Side-chain changes in a minibinder against inorganic pyrophosphatase

The target was inorganic pyrophosphatase from Erysipelotrichaceae, possibly a single domain of it: MNEVENNALFWQKLDSLVLSGTLKIEYPKGSAHERYHNLIYPVDYGALSDATSPEAEKVYAYKGSENTNDVTAIAVTTDILDKDCLVRLLIGCTEEESARILEFLNQTEFQKAILVRRVNTVPSWAIND

The starting design was this 63-residue minibinder: MKERIPLSAKAEWIEDEDGNIYKNFDLILKTDDDEEIRRLVFIYDKKKRFIEAEELGYIYRKQ

Predicted starting complex, target first:
């Protein structure tokens, strides 16, 4: 199986995770951040859980405006001061929504978020968004 | 039901001779049948400013 087929399989597994779970929106679009009240969620944000496996770790996700359950990107956040890493799925997010999510996540010089974009069958997120 | 796909991150802080800090980051999708890993590196300078992120590889393992 070549790298292109492996990349397609990777994203298809994420799509399956979304379809098999239940997304509970905890912070709707337009609501204020819990700690930083001037920060406004640019899209719905919540947790995806599998009711048949309650001990499974929750997967956090942003839900965009597109009428699809496809995972369009993964937001990867690092915080060099806290030495923390967070992963969040972007479900049905437009490119505008994805850019706003990046701005929302890049709040300090010590926290950096990037997107791993689905883009196409080629796993080359550095060439285009 | 059929499969669980835990997303996990491994943070490993490596400082090179120039003082740059590397944070290895594996995106891991694991099912009962296989494991897929997308391996990234995040690079920070000695003042903890972000320089770049780079994909190092893709690993597939059948279990």
């Amino acid at each position: 199986m070549n790298e292109v087929e492996n990349n397609a399989l990777f994203w298809q597994k994420l799509d399956s995770l979304v379809l098999s779970g239940t997304l509970k929106i905890e912070y709707p679009k337009g609501s204020a951040h819990e700690r930083y009240h001037n920060l406004i969620y640019p899209v719905d944000y919540g947790a995806l859980s599998d009711a048949t496996s309650p001990e499974a770790e929750k997967v956090y996700a942003y839900k965009g405006s597109e009428n699809t359950n496809d995972v369009t990107a993964i937001a990867v956040t690092t915080d060099i001061l806290d030495k923390d890493c967070l992963v969040r799925l972007l479900i049905g997010c437009t490119e505008e929504e994805s850019a706003r999510i990046l701005e929302f996540l890049n709040q300090t010089e010590f926290q950096k978020a990037i997107l791993v974009r689905r883009v196409n069958t080629v796993p080359s997120w550095a060439i285009n968004d | 039901m059929k499969e669980r796909i835990p997303l996990s991150a491994k943070a490993e802080w490596i400082e090179d001779e120039d003082g740059n800090i590397y944070k290895n980051f594996d995106l891991i999708l694991k099912t009962d049948d296989d494991e897929e890993i997308r391996r990234l590196v995040f690079i920070y300078d000695k003042k903890k400013r972000f320089i770049e992120a780079e994909e190092l590889g893709y690993i597939y393992r059948k279990q």

All structures and binding outcomes here were predicted by computation, and none was measured in an experiment.

The first design made the changes R4L/L40M in the binder. R4, in a loop, only grazed target S53 and A56, while L40, on the third strand, rested against target V116. Predicted binding was about the same, and the starting design remained the incumbent. The binder shifted, bringing L4 against target L17 and M40 against target V76, but some contacts at binder K23, L27 and Y58 disappeared. The gains and losses may have cancelled.

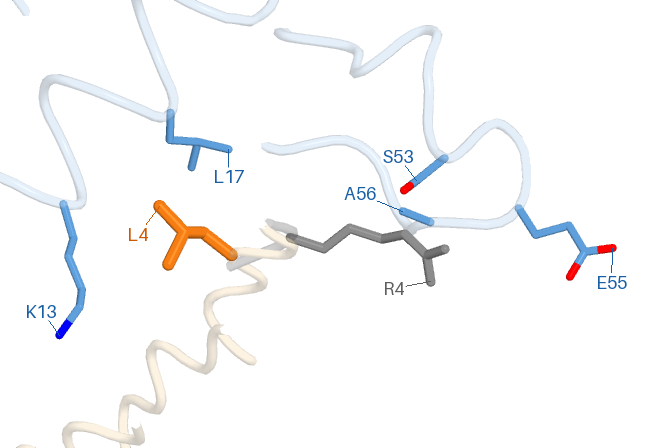
R4L is shown with the old side chain in gray, the new one in orange, and target residues including L17, S53 and A56 in blue. Dashes in these pictures mark polar contacts in a single prediction; the text follows the consensus of the predictions, so the two can differ.

L40A shortened that same leucine, the partner of target V116, to a methyl group. The predicted loss was large, and the binder could not be placed reliably on the target. Since methionine had been tolerated, position 40 probably needed a hydrophobic side chain long enough to reach the target's strands.

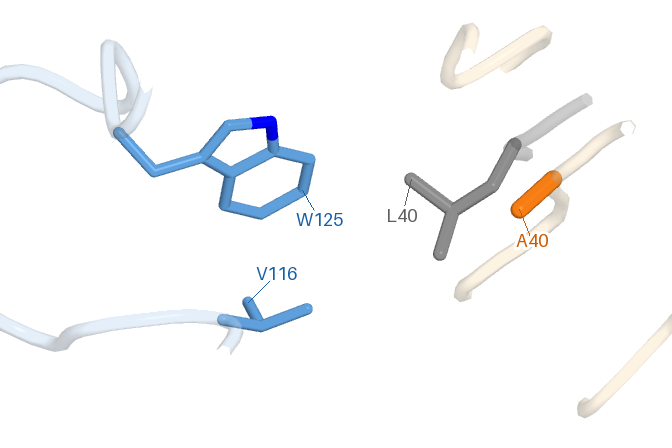
L40A is overlaid on the incumbent's pose beside target V116 and W125.

F42W enlarged a third-strand aromatic residue that lay against target V76, T78 and I114. This design was a far poorer predicted binder, with no dependable binding arrangement. The double ring of tryptophan may have been too large for the space that phenylalanine occupied.

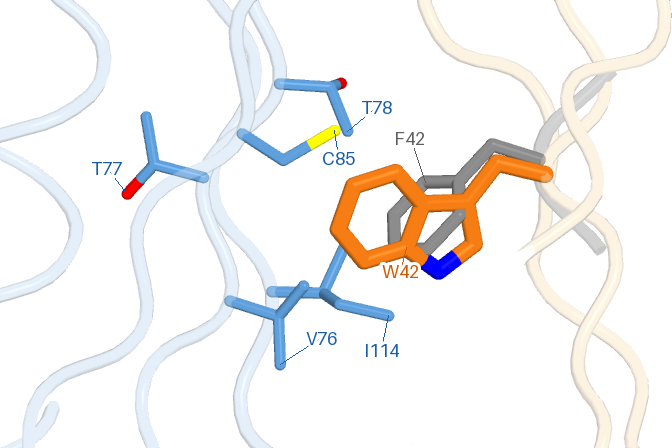
F42W is placed on the incumbent's pose among target V76, T78 and I114.

F25V/L27I changed two neighbours on the binder's second strand. Both had touched target V76 and V87, and F25 had also reached target C85. The modelled interaction became much stronger, and this design became the incumbent. V25 kept only the C85 contact, I27 kept both valines, and binder F42 gained target K112 and A113. Removing the bulky ring may have let the sheet settle more closely, and beta-branched residues such as valine and isoleucine generally suit strands. Neither change was tested alone.

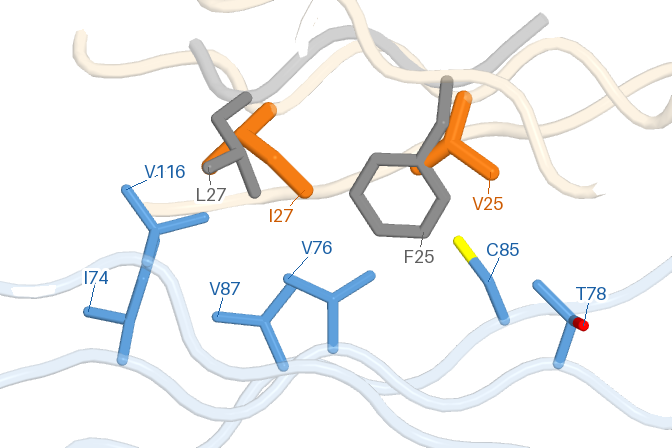
F25V and L27I are shown with target V76, C85 and V87.

F42H put histidine in place of the ring that now contacted target V76, T78, K112, A113 and I114. The change was expected to hurt badly, and it left the binder's position uncertain. Histidine is smaller and more polar than phenylalanine. Taken with the tryptophan result, this suggested a site sensitive to both the size and the nonpolar character of the ring.

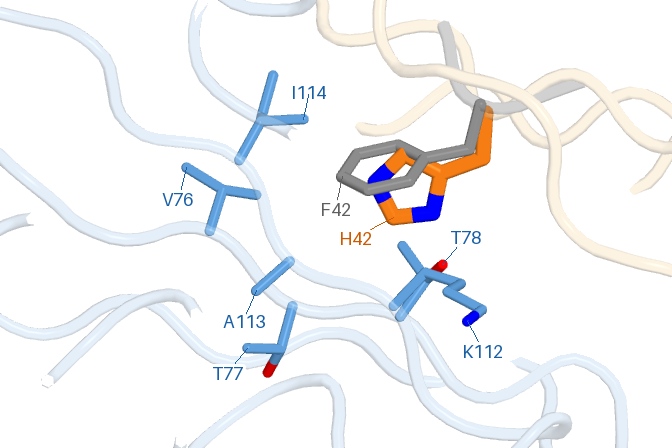
F42H is overlaid on the incumbent's pose near target V76, T78, K112, A113 and I114.

The next design carried L29W/T31Y. L29, on the second strand, sat against F10, K13 and L14 of a target helix, while the loop residue T31 just brushed target K13. A large predicted loss followed, and no trustworthy complex emerged. Two big aromatic side chains may have crowded the helix, although either could have been responsible alone.

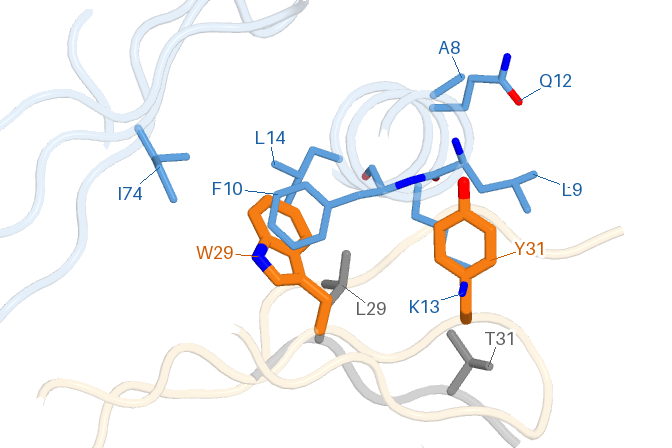
L29W and T31Y are placed on the incumbent's pose beside target F10, K13 and L14.

V25I/L29Y slightly lengthened the valine touching target C85 and put tyrosine in place of the leucine facing target F10, K13 and L14. The modelled interaction was much weaker, with no reliable placement to inspect. Both designs with an aromatic residue at position 29 had fared badly, suggesting limited room there, but V25I could also have contributed.

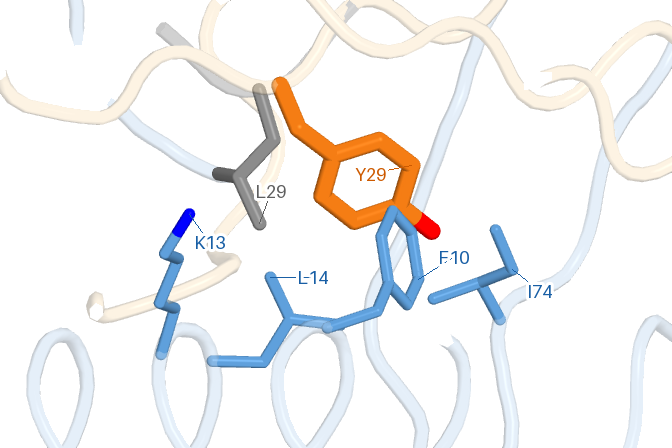
L29Y is overlaid on the incumbent's pose with target F10, K13, L14 and I74.

In K10Y/I27T, the first-strand lysine had only marginal contact with target C85, whereas the isoleucine lay against target V76 and V87. The result was a much poorer predicted binder whose orientation was uncertain. Threonine keeps the branching of isoleucine but is smaller and carries a hydroxyl, a plausible mismatch for two valines. The effect of K10Y could not be separated out.

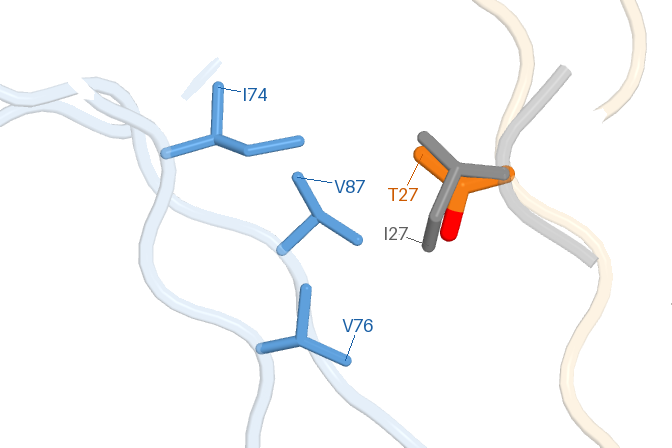
I27T is placed on the incumbent's pose against target I74, V76 and V87.

I5M/V25L altered a loop residue that grazed target L17 and the valine resting on target C85. This brought a predicted loss. M5 reached target E57 and V59, and L25 added target V76, but binder F42 lost target K112 and A113. A larger residue at position 25 may have gained local contact at the expense of the fit around F42, though the methionine might also have played a part.

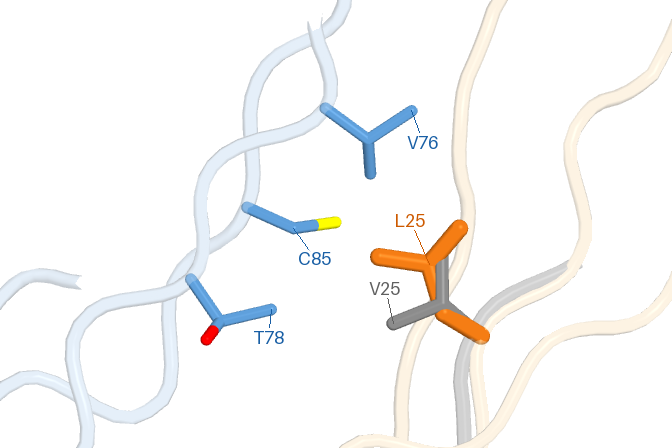
V25L is shown beside target V76, T78 and C85.

K23R/D34N changed two charged binder residues. K23, on the second strand, leaned on target T78 and hydrogen-bonded to the backbone of target D79 and D82. D34, on the third strand, formed a salt bridge with target K13. The modelled interaction got weaker. R23 instead contacted target K83 and bonded to its backbone, while N34 held target K13 through a hydrogen bond. Losing the charge pair, accommodating the bulkier arginine, or both could explain the decline.

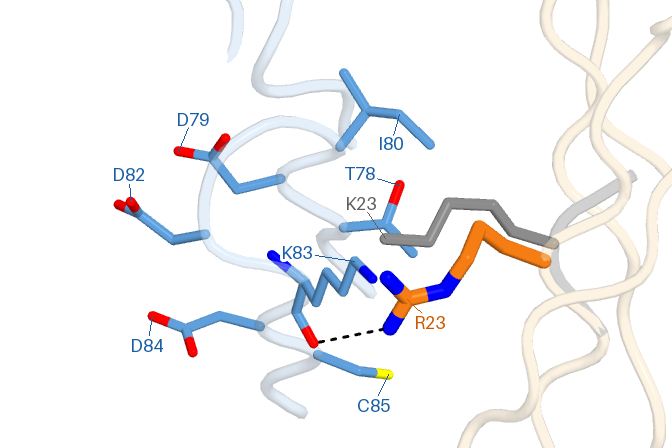
K23R is shown with target T78, D79, D82 and K83.

A11K replaced a small first-strand residue that sat against target C85. It was expected to hurt severely, and the model found no convincing way to seat the binder. The two proteins probably came too close here to admit a long, charged side chain.

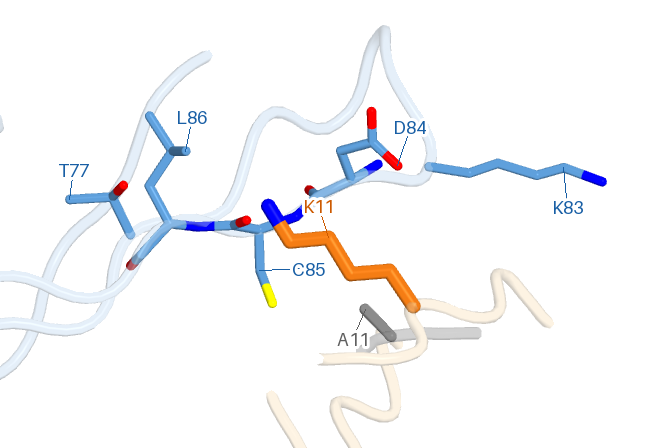
A11K is overlaid on the incumbent's pose near target K83, D84 and C85.

R4N/V25F changed the loop arginine, now lightly touching target D50, and restored phenylalanine in place of the valine on target C85. This design was a poorer predicted binder. N4 remained peripheral, F25 regained target V76 and V87, and binder K23 added hydrogen bonds. However, binder I27 lost target V87, and binder Y44 lost its hydrogen bond to target T78. With little altered at position 4, bulk at position 25 was the likelier cause.

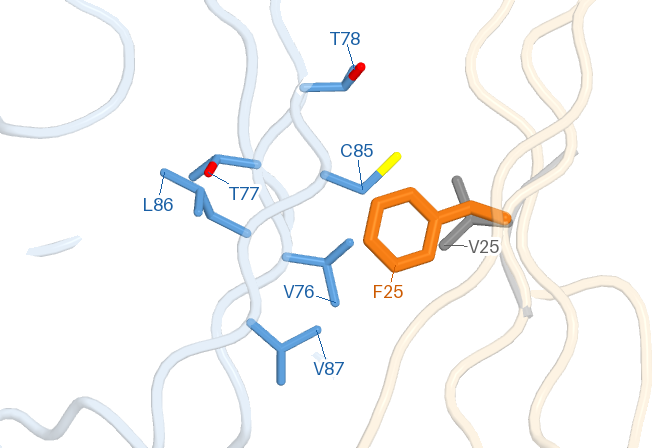
V25F is shown among target V76, T78, C85 and V87.

E36F/Y58F was made on the incumbent, which still carried only F25V/L27I. E36, on the third strand, touched target F10 and formed a salt bridge with target K13, while Y58, on the fourth, touched target N6. The pair gave a predicted gain and was carried forward. F36 lay against target L9, F10 and K13, F58 covered target N6, N7 and F10, and binder Y60 picked up target N6. Broader nonpolar coverage of the helix apparently outweighed the lost salt bridge, though the share of each change was unknown.

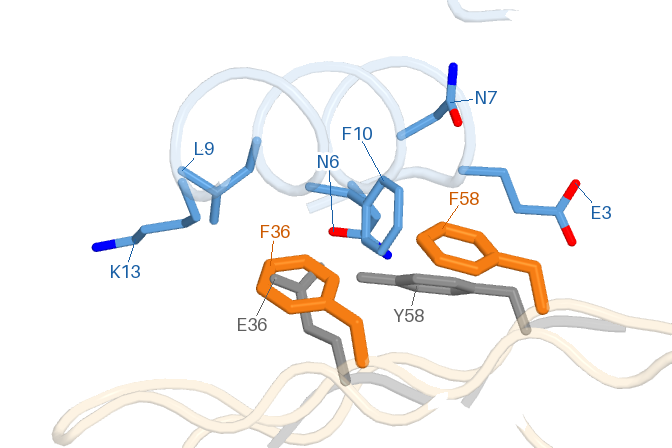
E36F and Y58F are shown with target N6, N7, L9, F10 and K13.

T31Q lengthened the binder loop residue that skimmed target K13. The modelled interaction became far weaker. Q31 made only glancing contact with target K13 and S16, but the binder shifted, and its A11, I21 and F42 lost target C85, I80 and K112, respectively. The local contacts did not explain so large an effect. Threonine may have supported a loop shape that positioned the sheet.

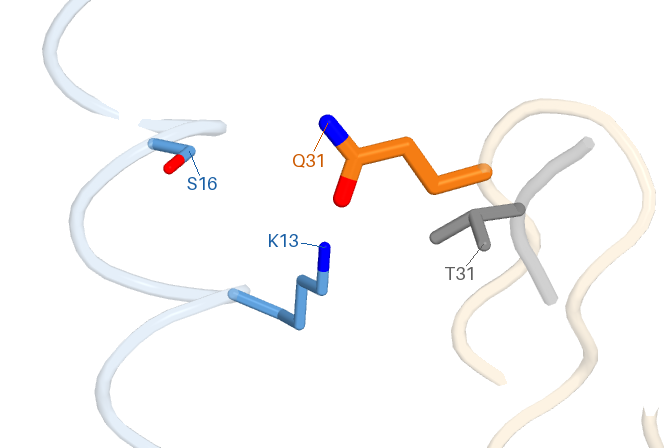
T31Q is shown near target K13 and S16.

R38D/R49K replaced two binder arginines. R38, on the third strand, hydrogen-bonded to target N7 and lay against target F10 and V116, while R49, in a loop, had no consistent partner. The predicted loss was large. D38 scarcely reached V116, K49 likewise had no lasting contact, and binder K23, V25 and F42 each lost an interaction. R38D was the more likely cause, since aspartate reverses the charge and lacks the reach of arginine.

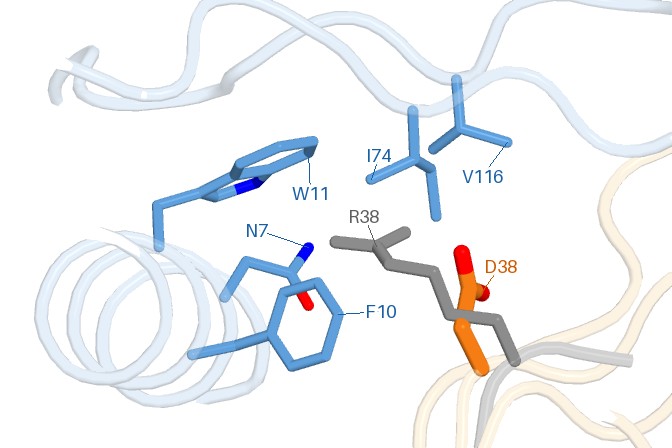
R38D is shown with target N7, F10 and V116.

K23A trimmed a lysine that, in this incumbent, touched target T78 and hydrogen-bonded to it and to the backbone of target D79, D82 and D84. The design was a better predicted binder and became the incumbent. A23 hardly touched T78, but binder W13 gained contact with target T78 and D79 and a hydrogen bond to the backbone of target K83. Alanine probably made room for the tryptophan, and the lysine's hydrogen bonds may not have repaid the cost of stripping water from its charge.

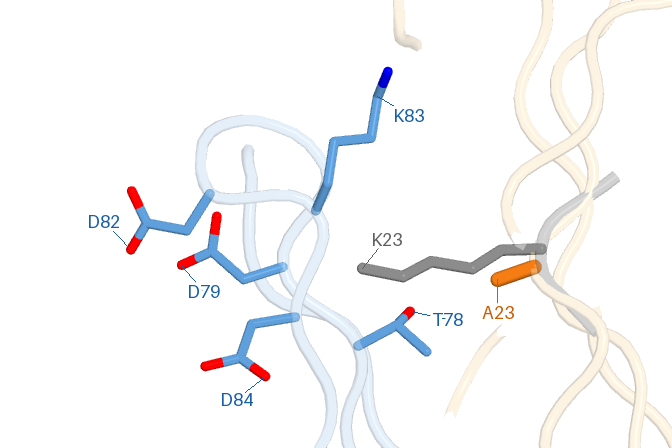
K23A is shown beside target T78, D79, D82, K83 and D84.

W13R replaced that first-strand tryptophan, which spread across target T78, D79, I80 and K83 and bonded to the K83 backbone. The change was expected to hurt and was not kept. R13 still touched I80 and K83 and bonded to the D79 backbone, but no longer packed against T78 or D79. A flexible, charged chain seemed a poor substitute for the broad, rigid ring.

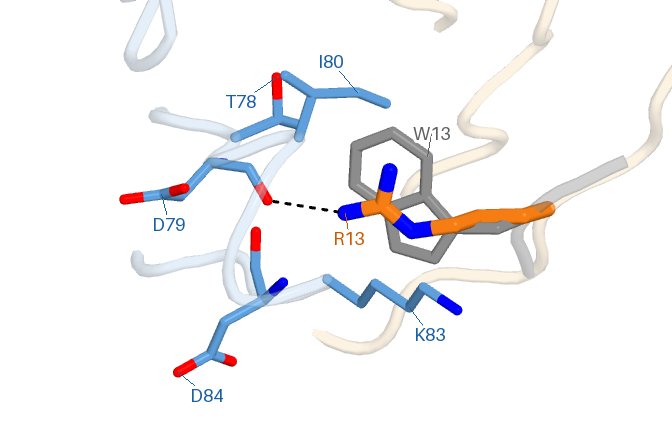
W13R is shown with target T78, D79, I80 and K83.

The best design overall, a far better predicted binder than the start and one with a confidently modelled interface, carried K23A/F25V/L27I/E36F/Y58F: MKERIPLSAKAEWIEDEDGNIYANVDIILKTDDDEFIRRLVFIYDKKKRFIEAEELGFIYRKQ

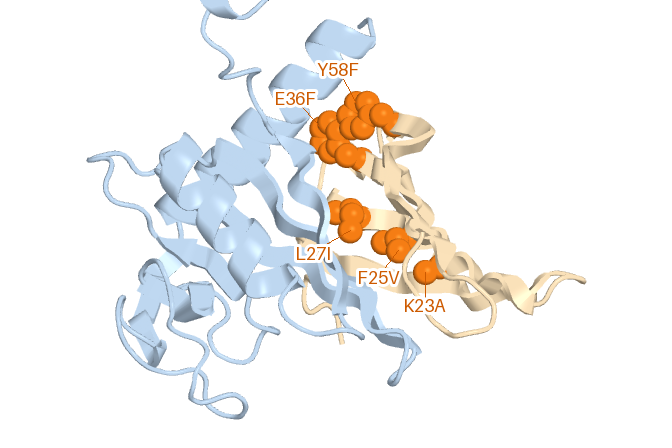
The whole final complex is shown with the target in pale blue, the binder in pale orange, and the side chains that differ from the start as orange spheres.

Against the target's strands, the predictions favored a hydrophobic binder face with closely matched side-chain sizes. Binder position 42 wanted phenylalanine, rather than tryptophan or histidine, among target V76 to T78 and K112 to I114. Position 40 accepted leucine or methionine but not alanine. Valine at 25 and isoleucine at 27 together suited target V76, C85 and V87, and alanine at 11 fitted against C85 where lysine did not.

Along the target helix from N6 to L14, the predictions favored phenylalanines at binder positions 36 and 58, with L29, R38 and the D34 salt bridge retained, although the evidence for these came from paired changes. At the target loop around I80, they favored tryptophan at binder position 13 with a small neighbour at 23. They argued against replacing binder T31 with glutamine and, less directly, against extra bulk at 25 or 29, a polar residue at 27 and a short acidic one at 38. Additional contacts at one position were no guarantee of a predicted gain when its neighbours lost their fit.